Scientist: The target is the tRNA threonylcarbamoyladenosine biosynthesis protein TsaE, from unclassified Flavobacteriaceae.

Target sequence: MELIYSLNEIDSISQKISNKLENKVVTFKGPMGSGKTTMIKSICRQLGFDDNVSSPTFSIVNSYENSSNDMIFHLDLYRIEKIEELMDIGIEEYLDSGNWCFIEWPEIIDRLLNFKHTQIELSILNNFKRRIKIK

Starting minibinder: METETHSFFVRLGERYYQFKVRVLPDDTVVEAYILARDENGRLRWAEVDPRKLQAAYDAALELARRTGRPVLVDYTPEDLLDEPAVRAALR

The predicted pose of the binder on its target:
């Protein structure tokens, strides 16, 4: 699936995306400023989950919760330099948990993603337009 | 009263486990949770005594200020291992 959207359309686009997600593990690739985090937050809201963490300066893993205390994990791997750092915190437990896992900057864990997962790529077309590609 | 929620990892034995805390503006921990699997195998937050996380949170806050990186607290507060939710997570 491939869509072009304006930033003010993000909620309608995220609704379409959330309805088509078939895998709990979803990777997000794209340059800085492409809107990955904003898209993840919108998808979480469409799935009925709220973020409950203020500025997450302490953890690679953030969570969103719904009224049933189900969880979505939002991983931002931008500052991770070595995969050993992720193995120390048990990243595979998050990937195998059965919870939604939305992963920004997934390249360092490519070798751990040897199972079926959804790949989302964001591109900047201009100041107002983005392209989203889902495999 | 305004509170903040933070998450960080604490060493328990051989591995790191994720904790979530809610803190007052003076950095007093008033709620604390450990991430543990429920009966269906899904990760969920389980309550722990917030007073037992105060020292770990203080350490995490100091490390975050000094390093600007995600924080792993590399010690185990002794009384934390008595918490039922912690014991369950370690099984």
């Amino acid at each position: 699936m491939e869509l072009i959207y304006s930033l003010n359309e993000i909620d309608s686009i995220s609704q379409k995306i959330s309805n088509k997600l078939e895998n709990k593990v979803v990777t997000f690739k794209g340059p800085m400023g492409s809107g990955k985090t904003t898209m993840i937050k919108s998808i979480c809201r469409q799935l009925g989950f709220d973020d409950n963490v203020s500025s997450p300066t302490f953890s690679i893993v953030n969570s969103y919760e719904n009224s049933s205390n189900d969880m979505i994990f939002h991983l931002d791997l931008y500052r991770i330099e070595k995969i050993e750092e992720l193995m120390d915190i048990g990243i595979e437990e998050y990937l195998d948990s059965g919870n939604w896992c939305f992963i920004e900057w997934p390249e360092i864990i490519d070798r751990l993603l040897n199972f079926k997962h959804t790949q989302i790529e964001l591109s900047i077309l201009n100041n107002f337009k983005r392209r989203i590609k889902i495999k | 009263m305004e509170t903040e929620t933070h998450s960080f990892f604490v060493r328990l034995g051989e591995r790191y486990y994720q904790f979530k805390v809610r803190v007052l503006p003076d950095d007093t921990v008033v709620e604390a949770y450990i991430l543990a699997r429920d009966e269906n195998g899904r990760l969920r937050w389980a309550e722990v005594d917030p007073r037992k996380l105060q020292a770990a949170y203080d350490a995490a806050l100091e490390l975050a200020r000094r390093t600007g990186r995600p924080v792993l607290v590399d010690y185990t507060p002794e009384d934390l291992l008595d918490e039922p939710a912690v014991r369950a997570a370690l099984r």

All structures and binding effects here are inferred by computation, not observed.

In the first trial, what comes of mutating the binder's Tyr16 to Phe and Arg69 to Tyr?

Colleague: The pair is predicted to bind worse, so the starting design remains the baseline. Phe16 still rests against the target's Asp88 and Ile89. Tyr69 gives up salt bridges to target Glu81 and Glu85 for packing on Ile60 and Glu85 and a hydrogen bond to the latter's backbone. That may be a poor trade, but either mutation could be responsible.

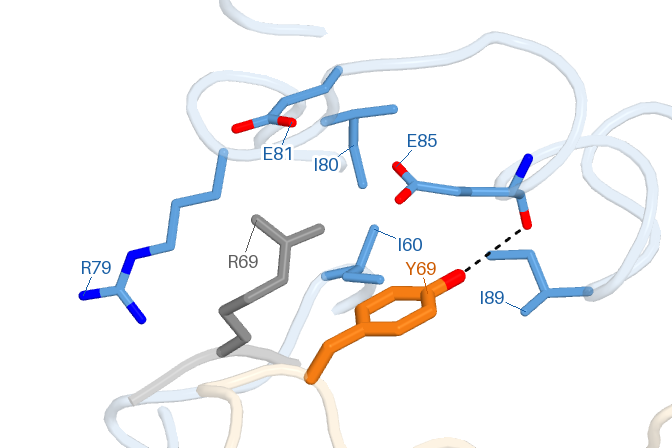
Arg69 to Tyr, with the old side chain gray, the new one orange, and target residues including Ile60, Glu81 and Glu85 blue. Only one of the repeated predictions is pictured each time, with dashes for its possible hydrogen bonds; the text follows the consensus of the predictions, so the two can differ.

Scientist: What about Leu35 to Trp with Arg69 to Asn?

Colleague: That is far inferior by the score. Trp35 keeps the target's Phe73 and Tyr94 but loses Met71, while Asn69 forfeits both salt bridges and only grazes target Arg79. Binder residues 37, 43 and 44 also lose contacts, so the large ring may be crowding its surroundings.

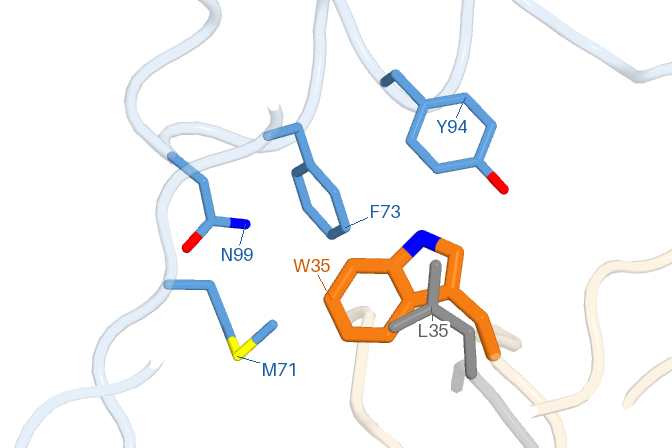
Leu35 to Trp, with target Met71, Phe73 and Tyr94.

Scientist: And Phe9 to Trp with Leu61 to Tyr?

Colleague: Together they are predicted to weaken binding. Phe9 sits on the first strand against the target's Ile89 and Tyr94. Trp9 keeps Ile89 but leaves Tyr94 for Ser59, Ile60 and Val61, and the binder's Gln18 stops packing on that valine. In the binder's helix, Tyr61 loses leucine's faint contact with target Phe58.

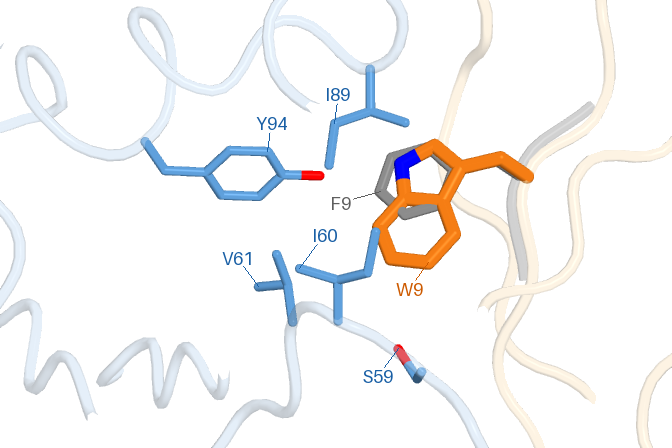
Phe9 to Trp, with target Ile60, Val61, Ile89 and Tyr94.

Scientist: How do Phe8 to Lys and Gln18 to Ile fare?

Colleague: They are predicted to destabilize the complex severely, and no reliable binding arrangement emerges. In the baseline, Phe8 only brushes the target's Phe58 and Ser59, whereas Gln18 hydrogen-bonds to target Ser59, Tyr94 and the Val61 backbone. Isoleucine's side chain cannot make those bonds, a plausible cause, though Lys8 may contribute.

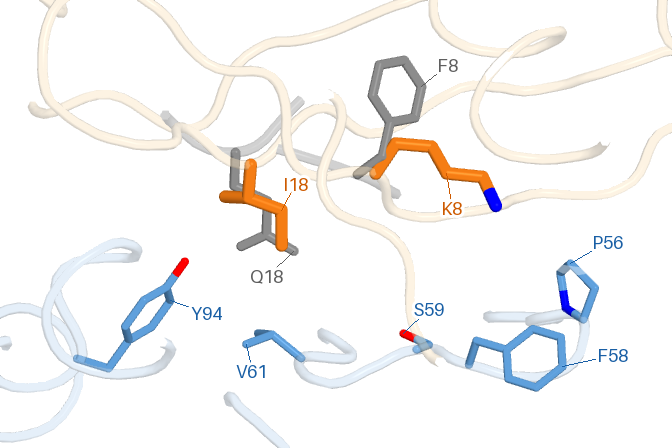
Gln18 to Ile and Phe8 to Lys, with target Phe58, Ser59, Val61 and Tyr94.

Scientist: Next, Ser7 to Phe with Phe8 to Leu?

Colleague: Predicted binding is essentially unchanged, and the baseline stands. Ser7 hardly reaches the target, while Phe7 lies against its Val53, Asn62 and Ser63. Leu8 stays as peripheral as Phe8. The extra packing brings no net benefit in this pair.

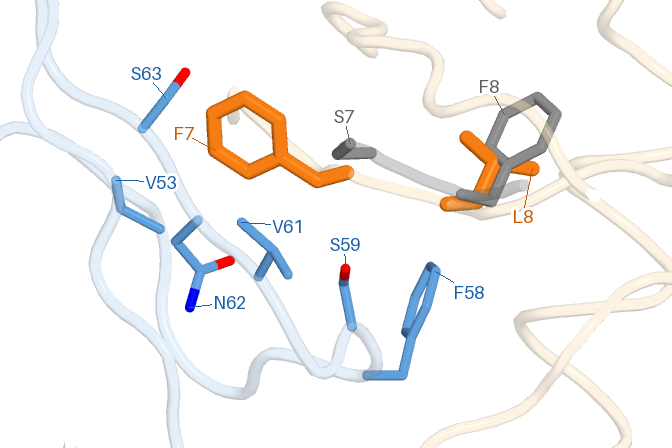
Ser7 to Phe and Phe8 to Leu, with target Val53, Phe58, Asn62 and Ser63.

Scientist: What if the mutations are Ser7 to Glu and Arg42 to Lys?

Colleague: This design is predicted to bind better and becomes the baseline. Glu7 packs on the target's Asn62 and Ser63 and hydrogen-bonds to both the side chain and backbone of Ser63, suggesting that this polar patch rewards a polar partner. Arg42 sat near the like charge of target Lys24; Lys42 pairs with target Asp70, which the binder's Arg44 releases. Either mutation could supply the gain.

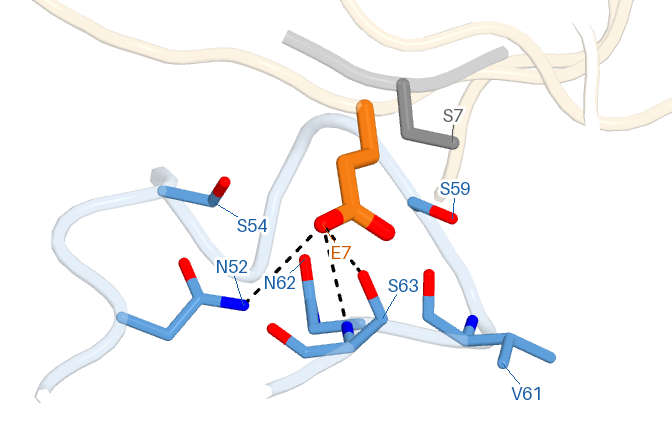
Ser7 to Glu, with target Asn62 and Ser63.

Scientist: From there, Phe9 to Leu and Ala60 to Lys?

Colleague: The combination is computed to be unfavorable. Leu9 keeps the target's Ile89 and swaps Val61 for Ile60. Ala60 sat against target Phe58, but Lys60 finds no lasting partner, and the binder's His6 and Phe8 lose that ring too. A long, charged side chain may disrupt the packing there.

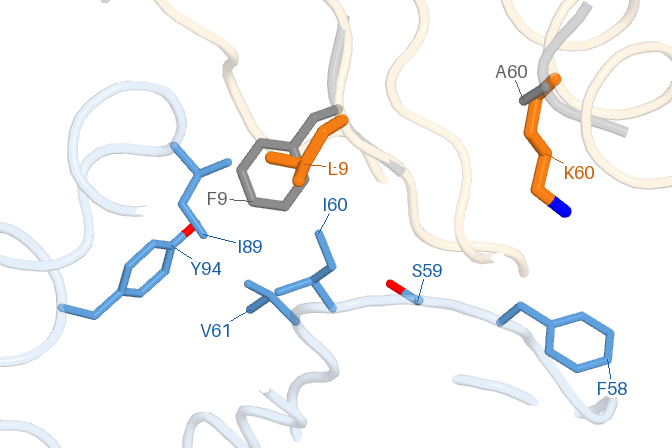
Phe9 to Leu and Ala60 to Lys, with target Phe58, Ile60, Val61 and Ile89.

Scientist: What does Leu35 to Val do alone?

Colleague: It is predicted to strengthen binding and is carried forward. Of leucine's target partners, Met71, Phe73 and Tyr94, valine keeps only Phe73. Elsewhere, the binder's Glu4 and Thr5 gain contacts with target Ser54 and Asn52, including a backbone hydrogen bond, although Lys42 loses its salt bridge. Perhaps a compact, strand-favoring residue lets the sheet settle better, which also fits the result with tryptophan.

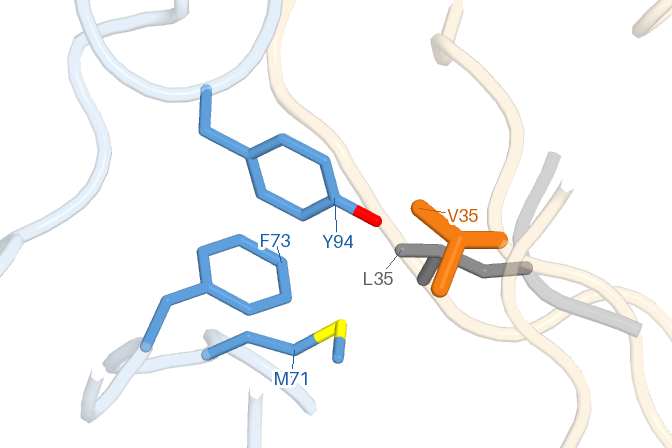
Leu35 to Val, with target Met71, Phe73 and Tyr94.

Scientist: And Tyr16 to Asp?

Colleague: That mutation is inferior by the score. The backbone hydrogen bond to the target's Asp88 survives, as does packing on Asp88 and Ile89, but two negative charges now sit together. Repulsion and the missing ring probably outweigh a new salt bridge from the binder's Arg11 to Asp88.

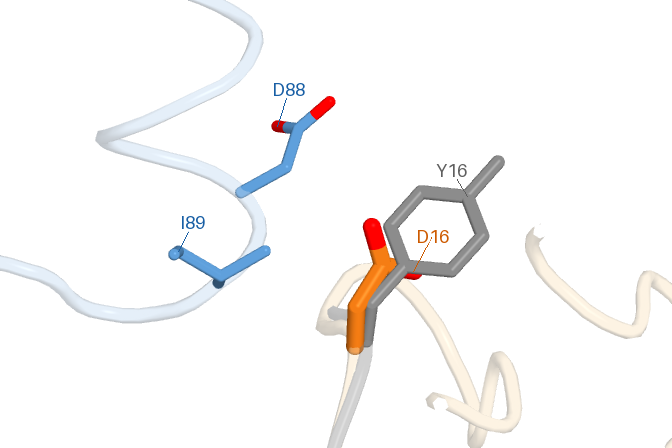
Tyr16 to Asp, with target Asp88 and Ile89.

Scientist: How about Tyr16 to Arg, together with Pro70 to Leu?

Colleague: The prediction is that they weaken binding. Arg16 forms a salt bridge with the target's Asp88 but loses tyrosine's packing there and on Ile89. In the binder's loop, Pro70 touched target Ser59, Ile60 and Arg79, while Leu70 reaches only Ile60. Both sites lose packing, so the cause is unclear.

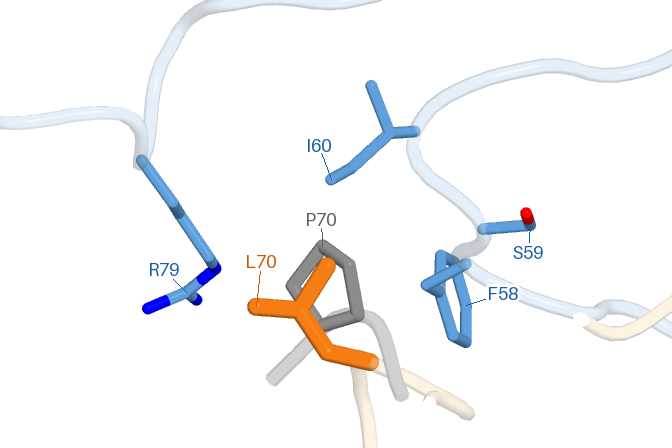
Pro70 to Leu, with target Ser59, Ile60 and Arg79.

Scientist: What happens with Glu7 to Gln and Ala64 to Thr?

Colleague: These are predicted to destabilize the complex. Gln7 still bonds to the backbone of the target's Ser63 but loses the side-chain bond and surrounding packing. Thr64 contacts target Thr57, whereas alanine contacted Phe58. The binder's Glu4 and Thr5 also let go of target Ser54, suggesting that the first strand shifts.

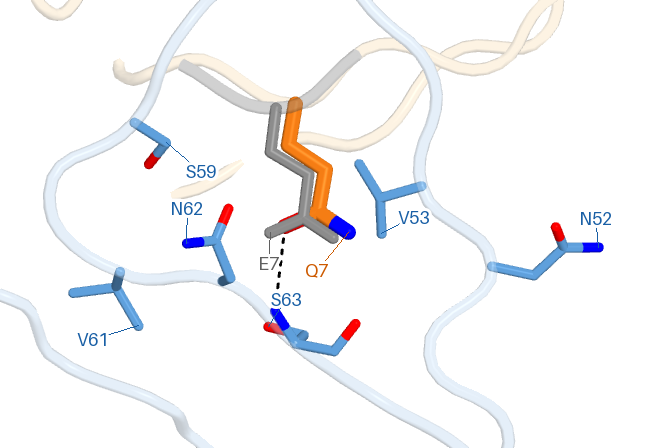
Glu7 to Gln, with target Val53, Asn62 and Ser63.

Scientist: And Glu4 to Asp with Arg44 to Lys?

Colleague: They come out about level by the score, so neither is kept. Asp4 still touches the target's Ser54. Lys44 trades arginine's hydrogen bonds to the backbone of target Ser68 and Asn69 for packing on Asn69, but preserves the Asp70 salt bridge. Keeping the charge may be enough.

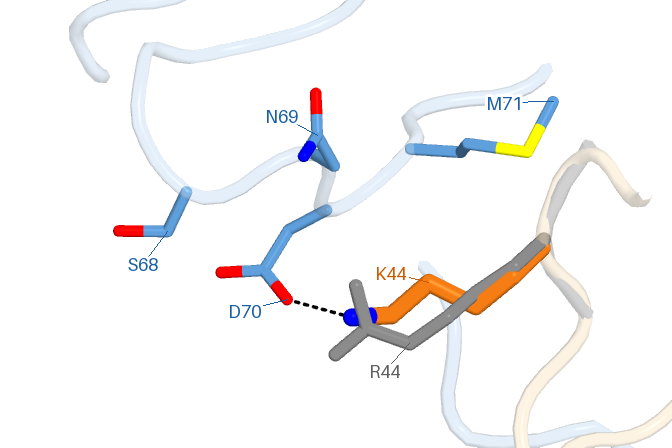
Arg44 to Lys, with target Ser68, Asn69 and Asp70.

Scientist: What of Tyr16 to Lys and Lys20 to His?

Colleague: That design is predicted to bind worse. Lys16 forms a salt bridge with the target's Asp88 and still touches Ile89. His20, however, loses the salt bridge to target Glu65 and only skims Ser63, and the first strand again loses contacts. As with arginine, a positive charge at binder position 16 does not carry the pair.

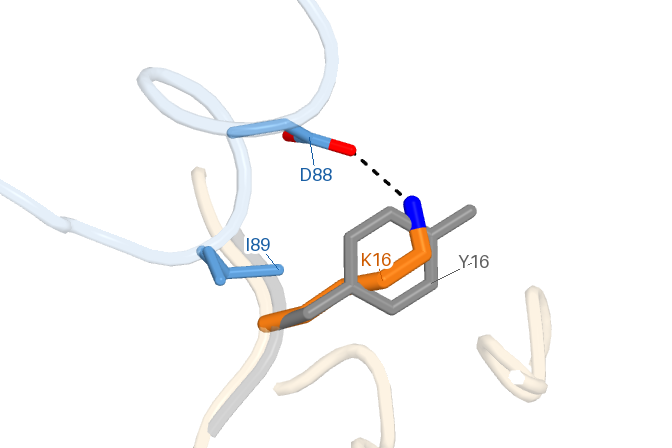
Tyr16 to Lys, with target Asp88 and Ile89.

Scientist: How do Arg37 to Lys and Arg69 to Pro compare?

Colleague: They are computed to be favorable, and both join the baseline. Lys37 packs against the target's Glu93, which Arg37 scarcely touched in the previous baseline. Arg69 there lay near target Arg79, a like charge; Pro69 removes that pairing and rests on target Phe58. Less repulsion and more nonpolar contact could explain it, although Lys37 may share the credit.

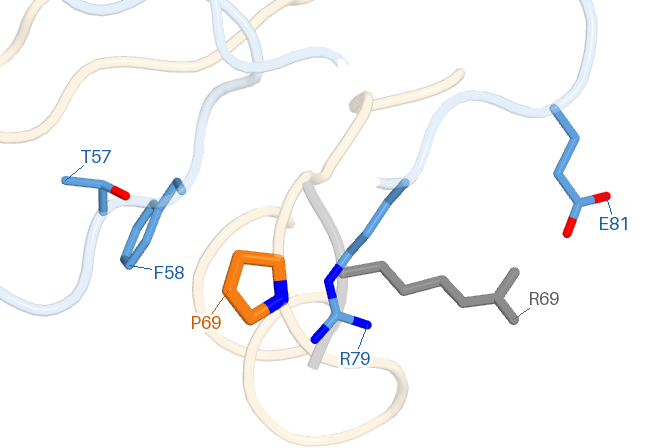
Arg69 to Pro, with target Phe58 and Arg79.

Scientist: Then Phe9 to Leu with Arg15 to Phe?

Colleague: Predicted binding barely changes, and the baseline stays. Leu9 keeps the target's Ile89 but loses Val61 and Tyr94. Phe15 packs on target Asp88, giving up a salt bridge to Glu93 and a hydrogen bond to the Ile89 backbone. The binder's Arg91 takes over both, perhaps compensating. Leucine can evidently be tolerated here, which casts more suspicion on Lys60 in the earlier pair.

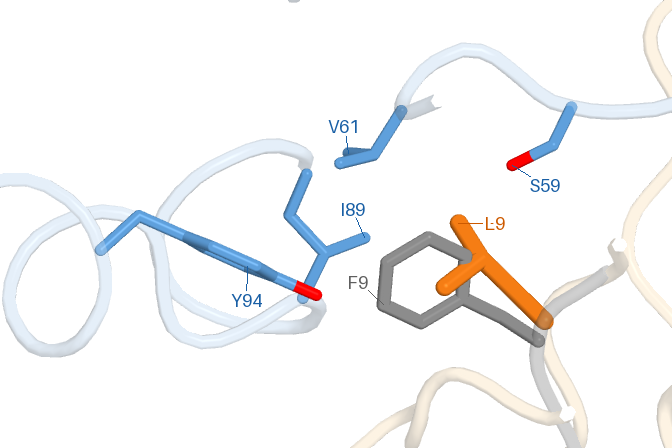
Phe9 to Leu, with target Val61, Ile89 and Tyr94.

Scientist: And Val71 to Gln?

Colleague: It is predicted to weaken binding. Val71 makes a backbone hydrogen bond with the target's Phe58, while Gln71 holds no stable contact, and the binder's His6 and Phe8 lose Phe58 as well. Glutamine has the same backbone groups, so valine's side chain probably helps position the loop.

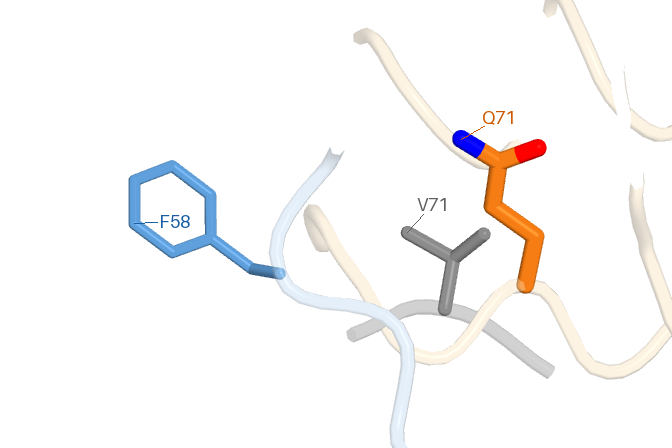
Val71 to Gln, with target Phe58.

Scientist: Which design is best overall?

Colleague: The one carrying Ser7 to Glu, Leu35 to Val, Arg37 to Lys, Arg42 to Lys and Arg69 to Pro. It is predicted to bind far better than the start, with a confidently modelled interface.

Final sequence: METETHEFFVRLGERYYQFKVRVLPDDTVVEAYIVAKDENGKLRWAEVDPRKLQAAYDAALELARRTGPPVLVDYTPEDLLDEPAVRAALR

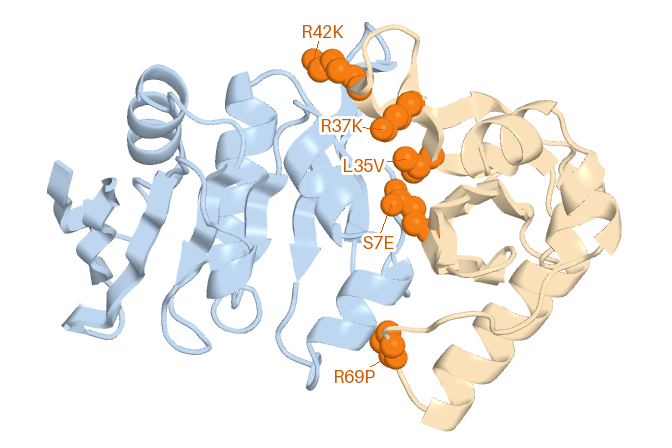
The whole final complex, with the target pale blue, the binder pale orange, and side chains that differ from the start as orange spheres.

Scientist: So what does this target want from a binder?

Colleague: The predictions favor surrounding the target's Phe58 with the binder's His6, Phe8, Leu61, Ala64 and Pro69, while binder residues 5, 16 and 71 pair their backbones with target Ser54, Asp88 and Phe58. The target's hydrophobic patch around Phe73, Ile89 and Tyr94 suits the binder's Phe9, Tyr16, Leu43 and compact Val35.

They also favor hydrogen-bonding side chains at binder positions 7, 18 and 45, namely Glu, Gln and Trp, and positive charges at 20 and 44 facing target Glu65 and Asp70. They argue against Asp at binder position 16 and Gln at 71. Less certainly, since these mutations come in pairs, they discourage bulk at binder positions 9, 35, 60 and 64, positive charge at 16, and replacing Gln18 or Pro70 with a branched hydrophobic residue.